The target, a WhiB family transcriptional regulator from Corynebacterium striatum: MSALFGKWEVPKWHDLALCAQPGQDARDWDATYLPGQARRDKETNCRAAAALCAGCPVMRDCAAEGLEMNAGGVTRAGIPLTHQKLTAGERLALQLMASGETDSFPACQAGGLCPGASNA

The starting design, a 90-residue minibinder: SAAENVRKYEKLSPHLQEHIRNMLRAIIRRLRRRGIKPDDASAAQKERVAAELGTQHAEFGMPVLEKNGINIRDVFLHLSNRLIAEVDAD

Here is the predicted structure of the unmutated complex.
Amino acid sequence: MSALFGKWEVPKWHDLALCAQPGQDARDWDATYLPGQARRDKETNCRAAAALCAGCPVMRDCAAEGLEMNAGGVTRAGIPLTHQKLTAGERLALQLMASGETDSFPACQAGGLCPGASNA
Amino acid sequence: SAAENVRKYEKLSPHLQEHIRNMLRAIIRRLRRRGIKPDDASAAQKERVAAELGTQHAEFGMPVLEKNGINIRDVFLHLSNRLIAEVDAD
């Protein structure tokens, strides 16, 4: 491994992330379903993820990193990434957030992570 | 101390914690492909994974550990049961 030449370094935006601030519990960003409980509906999960990251100043950087890693399992940029490897829908949602084109809940809808219940 | 390293890990953002976990899972998968199973060498597998720090699969996890001064062995021992179960379920 080329440890210092061409290797990834932890970007400074991580210091500004809302989830990185003192007093936060990293388990709150766990996107997995709780054992022994009925599966929460997808809209509730997407709205909870959006609320969890609301106000984060570095959502674009966070989403871009998720795409770079092709890895989920945690909420990123308000998107509940419930699979360790990104699905096509999760990838689309993160692409929209990384571009700055949408807020996180519409990105979830576009990626099929949440049905269009808000379009009533 | 071991407890201090675990606390440093637990204070990381969820995404940086996941980078470390991804690296450790990759190490576990490498050992599995070499024929090492939990049943046959669970304690030895855990120690071997900890000793293989800095492998080619540490591309994102090692920079997090280095920046934060975290001893990977202590974090791996803290997470070992979870990570082995996750790899086995995959």

The site includes a target loop carrying Trp8 and Val10, helical residues such as His14, Trp29, Glu65 and Met69, and a strand running from Gly73 to Arg76. The binder faces it mainly with helices 2 and 4. All structures and binding effects here are model predictions, not experimental findings. Mutations are always in the binder, and each variant is compared with the current lead, initially the starting design.

We begin with proline 63 to serine, in helix 4, where the proline packs against target Trp8. As far as binding goes, the mutation is predicted to be beneficial, and this variant becomes the current lead. Serine keeps the packing and adds a hydrogen bond to the backbone of that tryptophan. The bond may help, as may simply removing a proline from a helix.

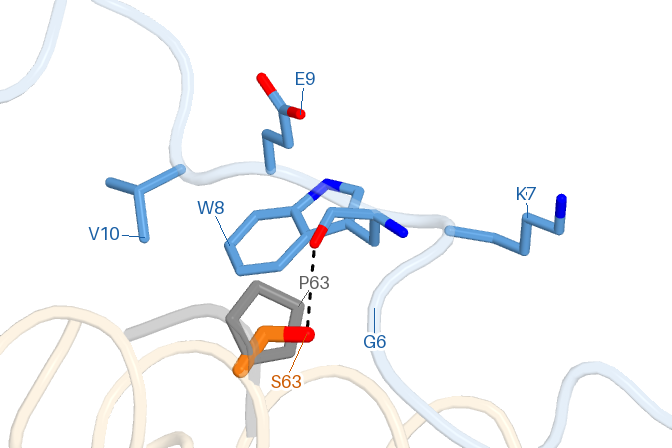
Proline 63 to serine beside target Trp8, with the old side chain gray, the new one orange and target residues blue. In every panel, a dashed line is a polar contact in that particular model; a bond that most other predictions lack is treated as absent in the text.

Next come leucine 16 to serine, in helix 2, and glutamine 56 to isoleucine, in helix 4. The leucine lies against target Val10 and His14, the glutamine against target Met69. The result is predicted to bind more loosely than the current lead. Serine only grazes the target, isoleucine makes no lasting contact, and binder His15 and His19 lose their hydrogen bonds to it. Either mutation could be responsible.

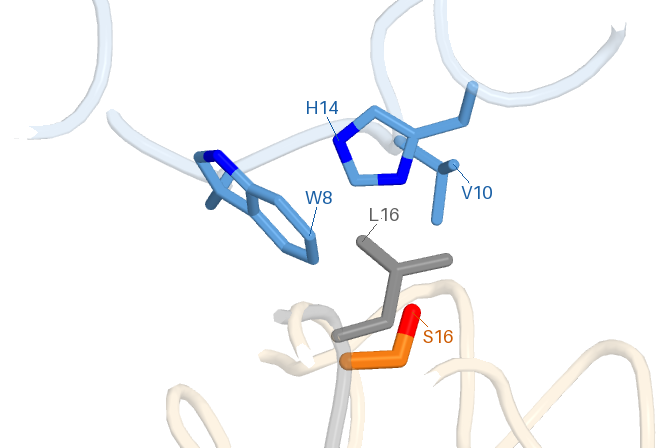
Leucine 16 to serine, with target Trp8, Val10 and His14.

Now take leucine 16 to histidine with alanine 51 to isoleucine. The leucine touches target Val10 and His14, and the alanine, in helix 3, touches target Phe5. With these mutations, the complex is expected to form far less readily. Both new residues keep those partners, and histidine even adds a hydrogen bond to target His14. Binder Lys67 leaves target Val10, but the contacts hardly explain so large a loss.

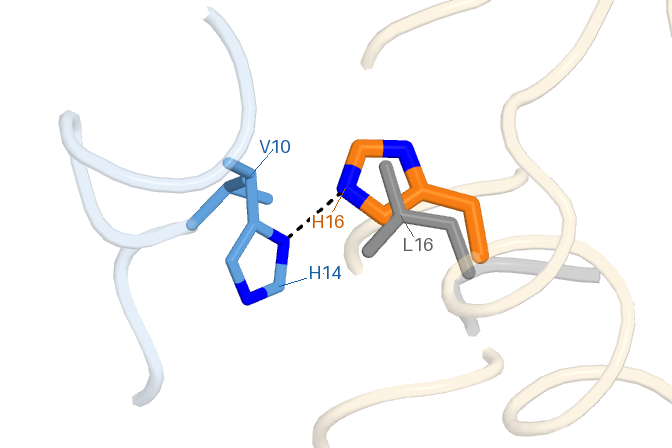
Leucine 16 to histidine, with target Val10 and His14.

Consider glutamate 18 to asparagine with phenylalanine 60 to valine. The glutamate, in helix 2, rests on target Val74, and the phenylalanine, in helix 4, on target Trp8 and Met69. Where both are made, predicted affinity climbs, and the pair is carried forward. The packing partners remain, and asparagine adds a hydrogen bond to the backbone of target Gly72. A short amide plausibly suits this exposed backbone, though the valine may also contribute.

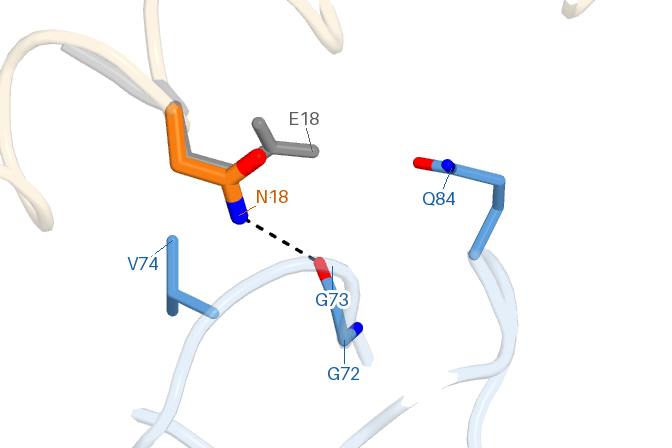
Glutamate 18 to asparagine, near target Gly72, Gly73 and Val74.

Asparagine 81 to aspartate changes a helix 5 residue with no persistent target contact. For binding, the mutation is computed to be about neutral, and the current lead stays. Aspartate also stays clear of the target, so its charge probably has little to act on.

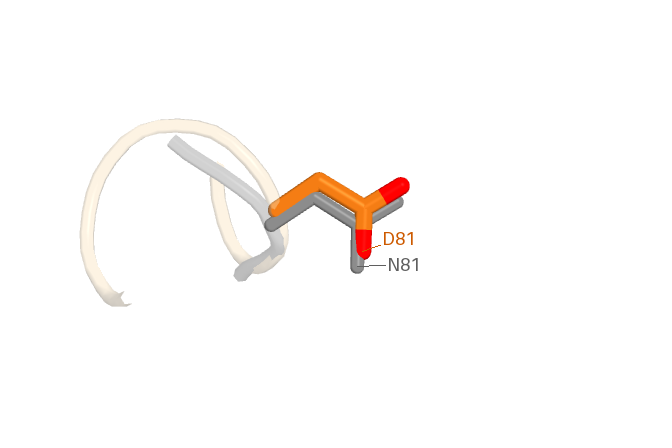
Asparagine 81 to aspartate, with no target residue near enough to draw.

Leucine 16 to proline comes with two reversions, asparagine 18 to glutamate and serine 63 to proline. The leucine touches target Trp8, Val10 and His14, while the asparagine and serine bond to the backbones of target Gly72 and Trp8, respectively. This variant is predicted to be a far looser binder. Both bonds disappear, and position 16 retains only target His14. Proline lacks the amide hydrogen a helix uses, so distortion may compound the effect of undoing earlier mutations.

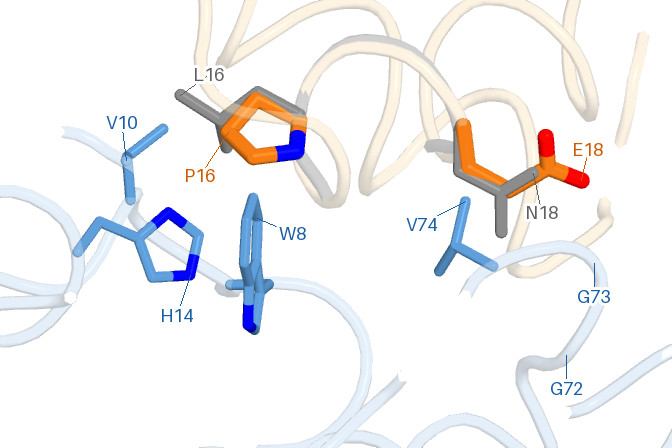
Asparagine 18 to glutamate and leucine 16 to proline, with target Val10, His14, Gly72 and Val74.

The next variant combines arginine 21 to glutamate, glycine 54 to serine and glutamine 56 to lysine. The arginine brushes target Asp30 and Gly73, the loop glycine has no regular partner, and the glutamine hydrogen-bonds to target Glu68 and packs on Met69. The modelled complex forms less readily. Lysine gains a salt bridge to target Glu68, but the other new residues make no stable contact. Binder Arg82 loses its salt bridge to target Asp30, and binder Asn18 its hydrogen bond, which may outweigh the gain.

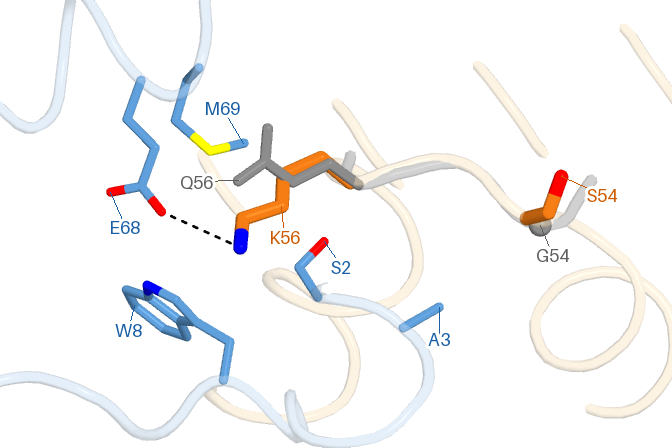
Glutamine 56 to lysine and glycine 54 to serine, with target Trp8, Glu68 and Met69.

Now consider valine 60 to histidine, serine 63 to valine and glutamate 86 to aspartate. The valine contacts target Trp8 and Met69, the serine bonds to the Trp8 backbone, and the glutamate, in helix 5, touches target Thr32. Predicted affinity climbs, and all three enter the current lead. Histidine keeps both partners, the new valine packs on target Trp8, and aspartate meets target Gln84. Binder His19 now reaches the tryptophan too. Better packing around it may be the reason, although no mutation is isolated. The serine's hydrogen bond is evidently dispensable in this combination.

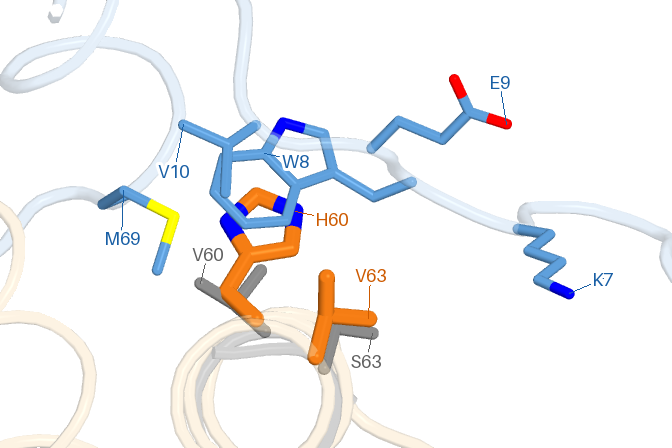
Serine 63 to valine and valine 60 to histidine, with target Trp8, Val10 and Met69.

Histidine 15 to aspartate alters a helix 2 residue that sits against target Cys62, Val74 and Arg76 and hydrogen-bonds to the Thr75 backbone. The predicted effect on binding is strongly detrimental. Aspartate gains a salt bridge to target Arg76 and a hydrogen bond to target His14, but gives up the ring's packing and backbone bond. It also lies near target Glu65, so charge repulsion probably adds to the cost.

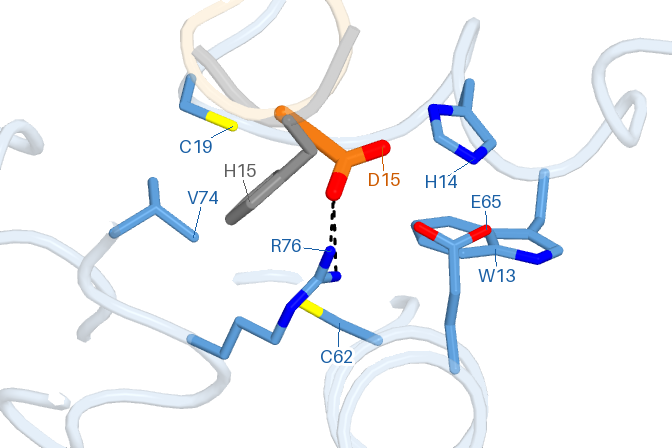
Histidine 15 to aspartate, among target His14, Cys62, Glu65, Val74 and Arg76.

We turn to leucine 16 to methionine, valine 64 to phenylalanine and aspartate 90 to glutamate. The leucine contacts target Val10 and His14, the helix 4 valine target Trp8, and the terminal aspartate target Gln84. The computed result is a much looser binder. Phenylalanine reaches both target Trp8 and Val10, but methionine scarcely meets His14 and glutamate drifts free. Binder His15 loses its backbone bond and binder His19 some packing, suggesting that the added bulk unsettles helix 2.

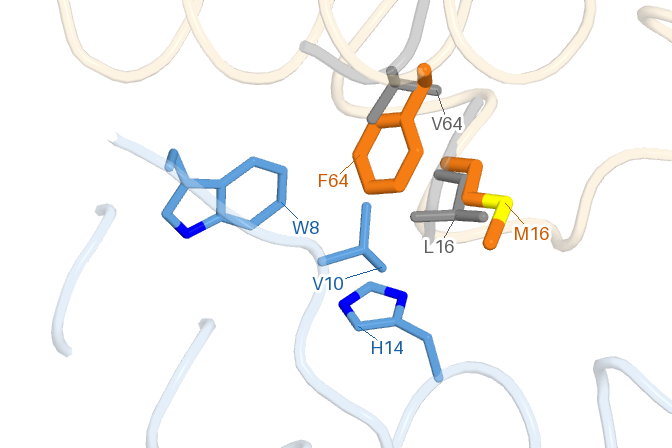
Valine 64 to phenylalanine and leucine 16 to methionine, with target Trp8, Val10 and His14.

Proline 14 to isoleucine is paired with glutamine 56 to histidine. The proline, at the start of helix 2, nestles against target Cys19, Ala26 and Trp29, while the glutamine engages target Glu68 and Met69. This complex is expected to form less readily. Isoleucine extends the packing to target Asp30 and Val74, but histidine only skims target Met69. Binder His15 and Asn18 lose their bonds to the target backbone, so the wider packing may come at the price of alignment.

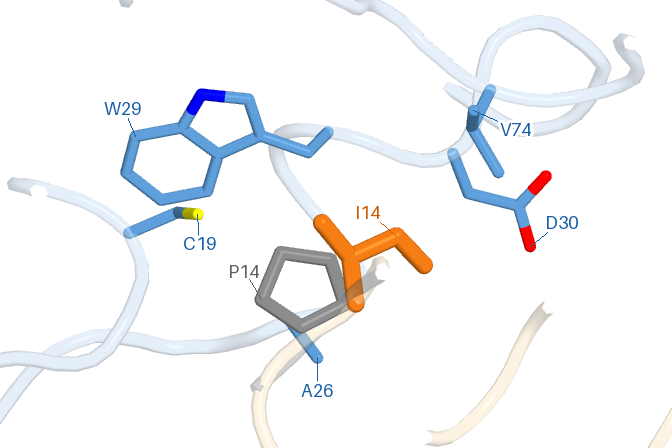
Proline 14 to isoleucine, with target Cys19, Ala26, Trp29, Asp30 and Val74.

Glutamate 59 to leucine replaces a helix 4 residue that hydrogen-bonds to the backbone of target Lys7 and Trp8 and packs on the tryptophan. Where this mutation is made, predicted affinity slips. Leucine makes only glancing contact with target Leu4 and Trp8, and binder His19 and Val64 lose touch with the tryptophan. The carboxylate probably holds this loop in position, which a hydrocarbon cannot do by hydrogen bonding.

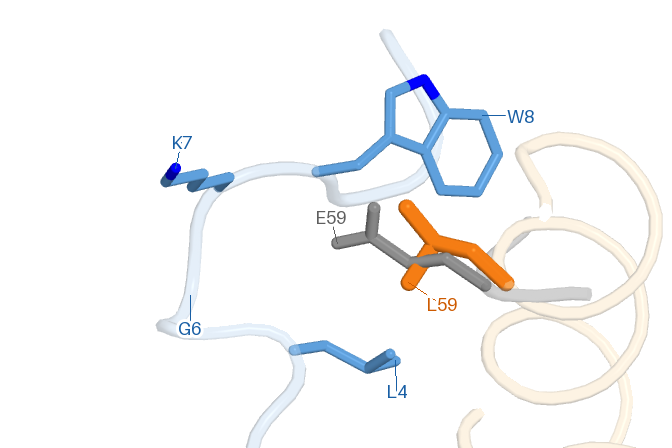
Glutamate 59 to leucine, with target Leu4, Gly6, Lys7 and Trp8.

Next are leucine 16 to valine, glutamine 56 to serine and glutamate 59 to alanine. The old residues engage the target at Val10 and His14, at Glu68 and Met69, and at Lys7 and Trp8, respectively. Together the mutations are predicted to be detrimental to binding. Valine keeps only target His14, while serine and alanine have no steady partners. The shorter side chains probably lack the necessary reach.

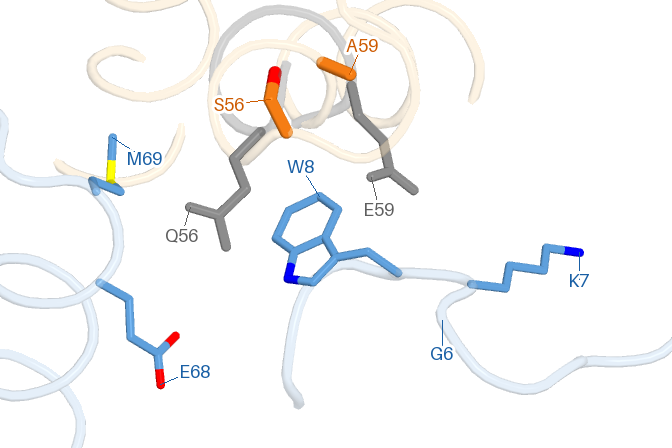
Glutamate 59 to alanine and glutamine 56 to serine, with target Lys7, Trp8, Glu68 and Met69.

Asparagine 18 to arginine changes the residue that bonds to the backbone of target Gly72 and rests on Val74. The resulting variant is predicted to bind far more loosely. Arginine preserves both interactions and adds a hydrogen bond to target Gln84. However, binder His15 and His57 lose their bonds to the backbones of target Thr75 and Met69. Accommodating the long side chain may shift the binder as a whole.

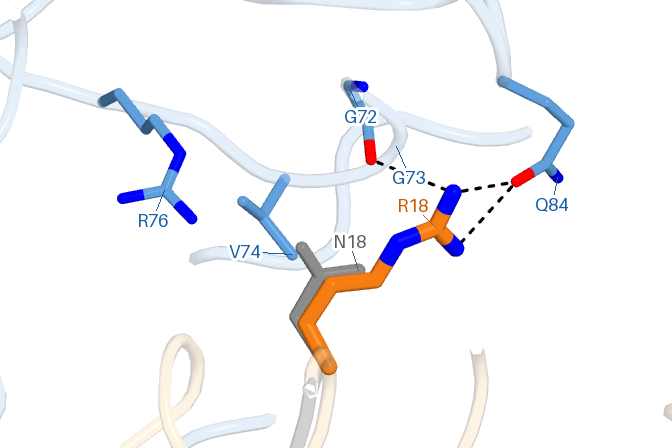
Asparagine 18 to arginine, with target Gly72, Val74, Arg76 and Gln84.

Serine 13 to histidine accompanies asparagine 18 to histidine. The serine, just before helix 2, touches target Ala20, and the asparagine target Gly72 and Val74. The modelled complex forms much less readily. Both rings keep the old contacts and add packing, yet binder His19 and Gln56 lose their hydrogen bonds to target Glu65 and Glu68. Bulk may again be displacing useful interactions elsewhere.

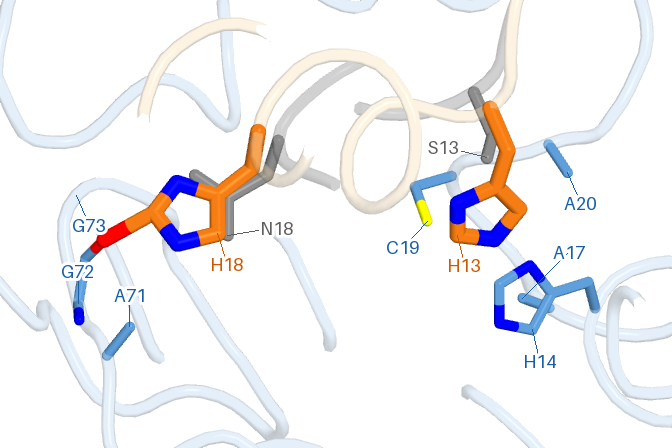
Asparagine 18 to histidine and serine 13 to histidine, with target His14, Ala20, Gly72 and Gly73.

Take leucine 12 to glutamate, arginine 25 to tyrosine and glutamate 59 to asparagine. The loop leucine grazes target Ala26, the helix 2 arginine hydrogen-bonds to target Gln84, and the glutamate holds the backbone of target Lys7 and Trp8. Predicted affinity drops sharply. No reliable bound arrangement emerges, so contacts cannot explain the loss or assign it to a particular mutation.

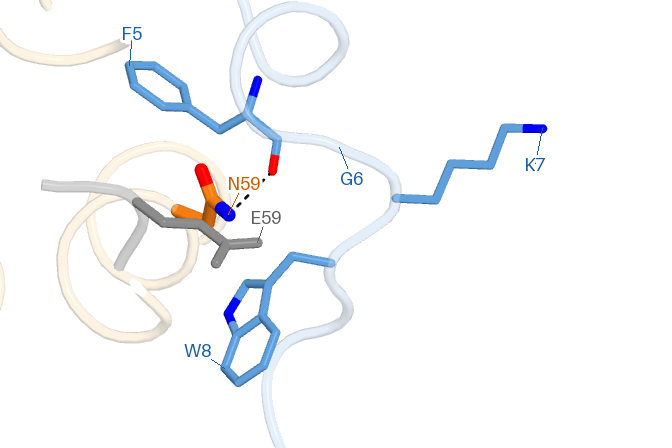
Glutamate 59 to asparagine, with target Phe5, Gly6, Lys7 and Trp8.

Within helix 4, we have glutamine 56 to glutamate, glutamate 59 to phenylalanine and histidine 60 to tyrosine. These residues engage target Glu68 and Met69, Lys7 and Trp8, and Trp8 and Met69, respectively. The combination is computed to be highly detrimental to binding. Tyrosine hydrogen-bonds to target Trp8 and Glu68, but phenylalanine trades the backbone bonds for packing on target Phe5. The new glutamate also sits near target Glu68. Repulsion and the released loop are both plausible causes.

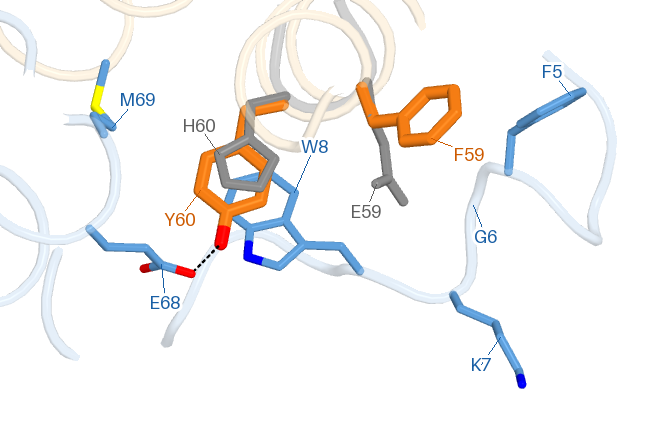
Glutamate 59 to phenylalanine and histidine 60 to tyrosine, with target Phe5, Trp8, Glu68 and Met69.

Histidine 19 to leucine comes with arginine 25 to alanine, both in helix 2. The histidine packs among target Trp8, Glu65 and Met69 and hydrogen-bonds to Glu65, while the arginine bonds to target Gln84. The variant is predicted to be a far looser binder. Leucine barely reaches target Trp8 and Met69, and alanine loses contact. Neither side chain can hydrogen-bond, which probably matters, though their separate costs are unknown.

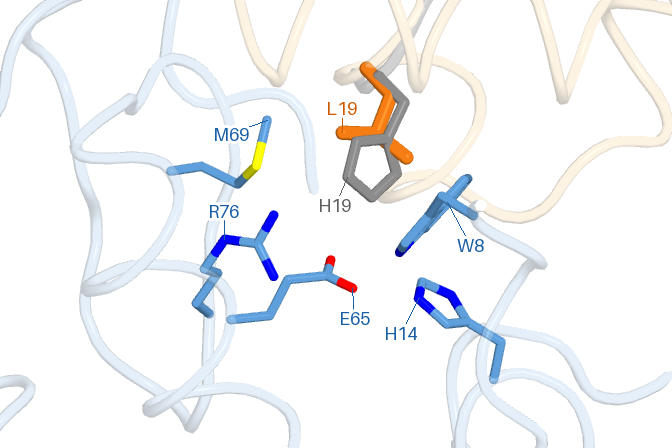
Histidine 19 to leucine, with target Trp8, Glu65 and Met69.

The best design overall carries Asn18, His60, Val63 and Asp86 in place of the starting residues. It is predicted to bind far better than the starting design, with a confidently modelled interface.

Its sequence: SAAENVRKYEKLSPHLQNHIRNMLRAIIRRLRRRGIKPDDASAAQKERVAAELGTQHAEHGMVVLEKNGINIRDVFLHLSNRLIADVDAD

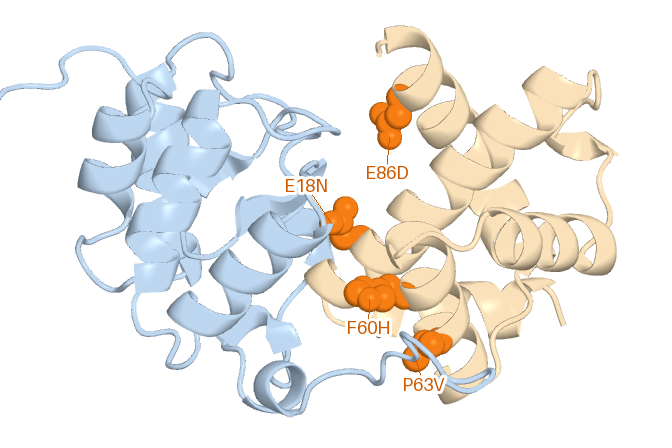
The final complex, with the target pale blue, the binder pale orange and side chains that differ from the start as orange spheres.

The predictions favor a binder that surrounds target Trp8 and hydrogen-bonds to exposed target backbone. On binder helix 4, that means a carboxylate at 59 for the Lys7 and Trp8 backbone, with His60, Val63 and Val64 packing around the tryptophan. A neutral amide at binder position 56 suits target Glu68, while binder His57 bonds to the Met69 backbone.

On helix 2, the predictions favor histidine at 15 for the target's Thr75 backbone, a short amide at 18 for its Gly72 backbone, and histidine at 19 for its Glu65. Binder Pro14 and Leu16 supply nonpolar packing, and binder Arg25 and Arg82 reach target Gln84 and Asp30. Support is most direct at positions 15, 18, 59 and 63, which are each mutated alone; the rest relies on combined mutations or modelled contacts.

The predictions disfavor acidic side chains beside target Glu65 or Glu68, bulky ones at binder position 18, nonpolar ones at 59 and proline at 63. An extra contact tends to be a poor trade when it costs hydrogen bonds elsewhere in the interface.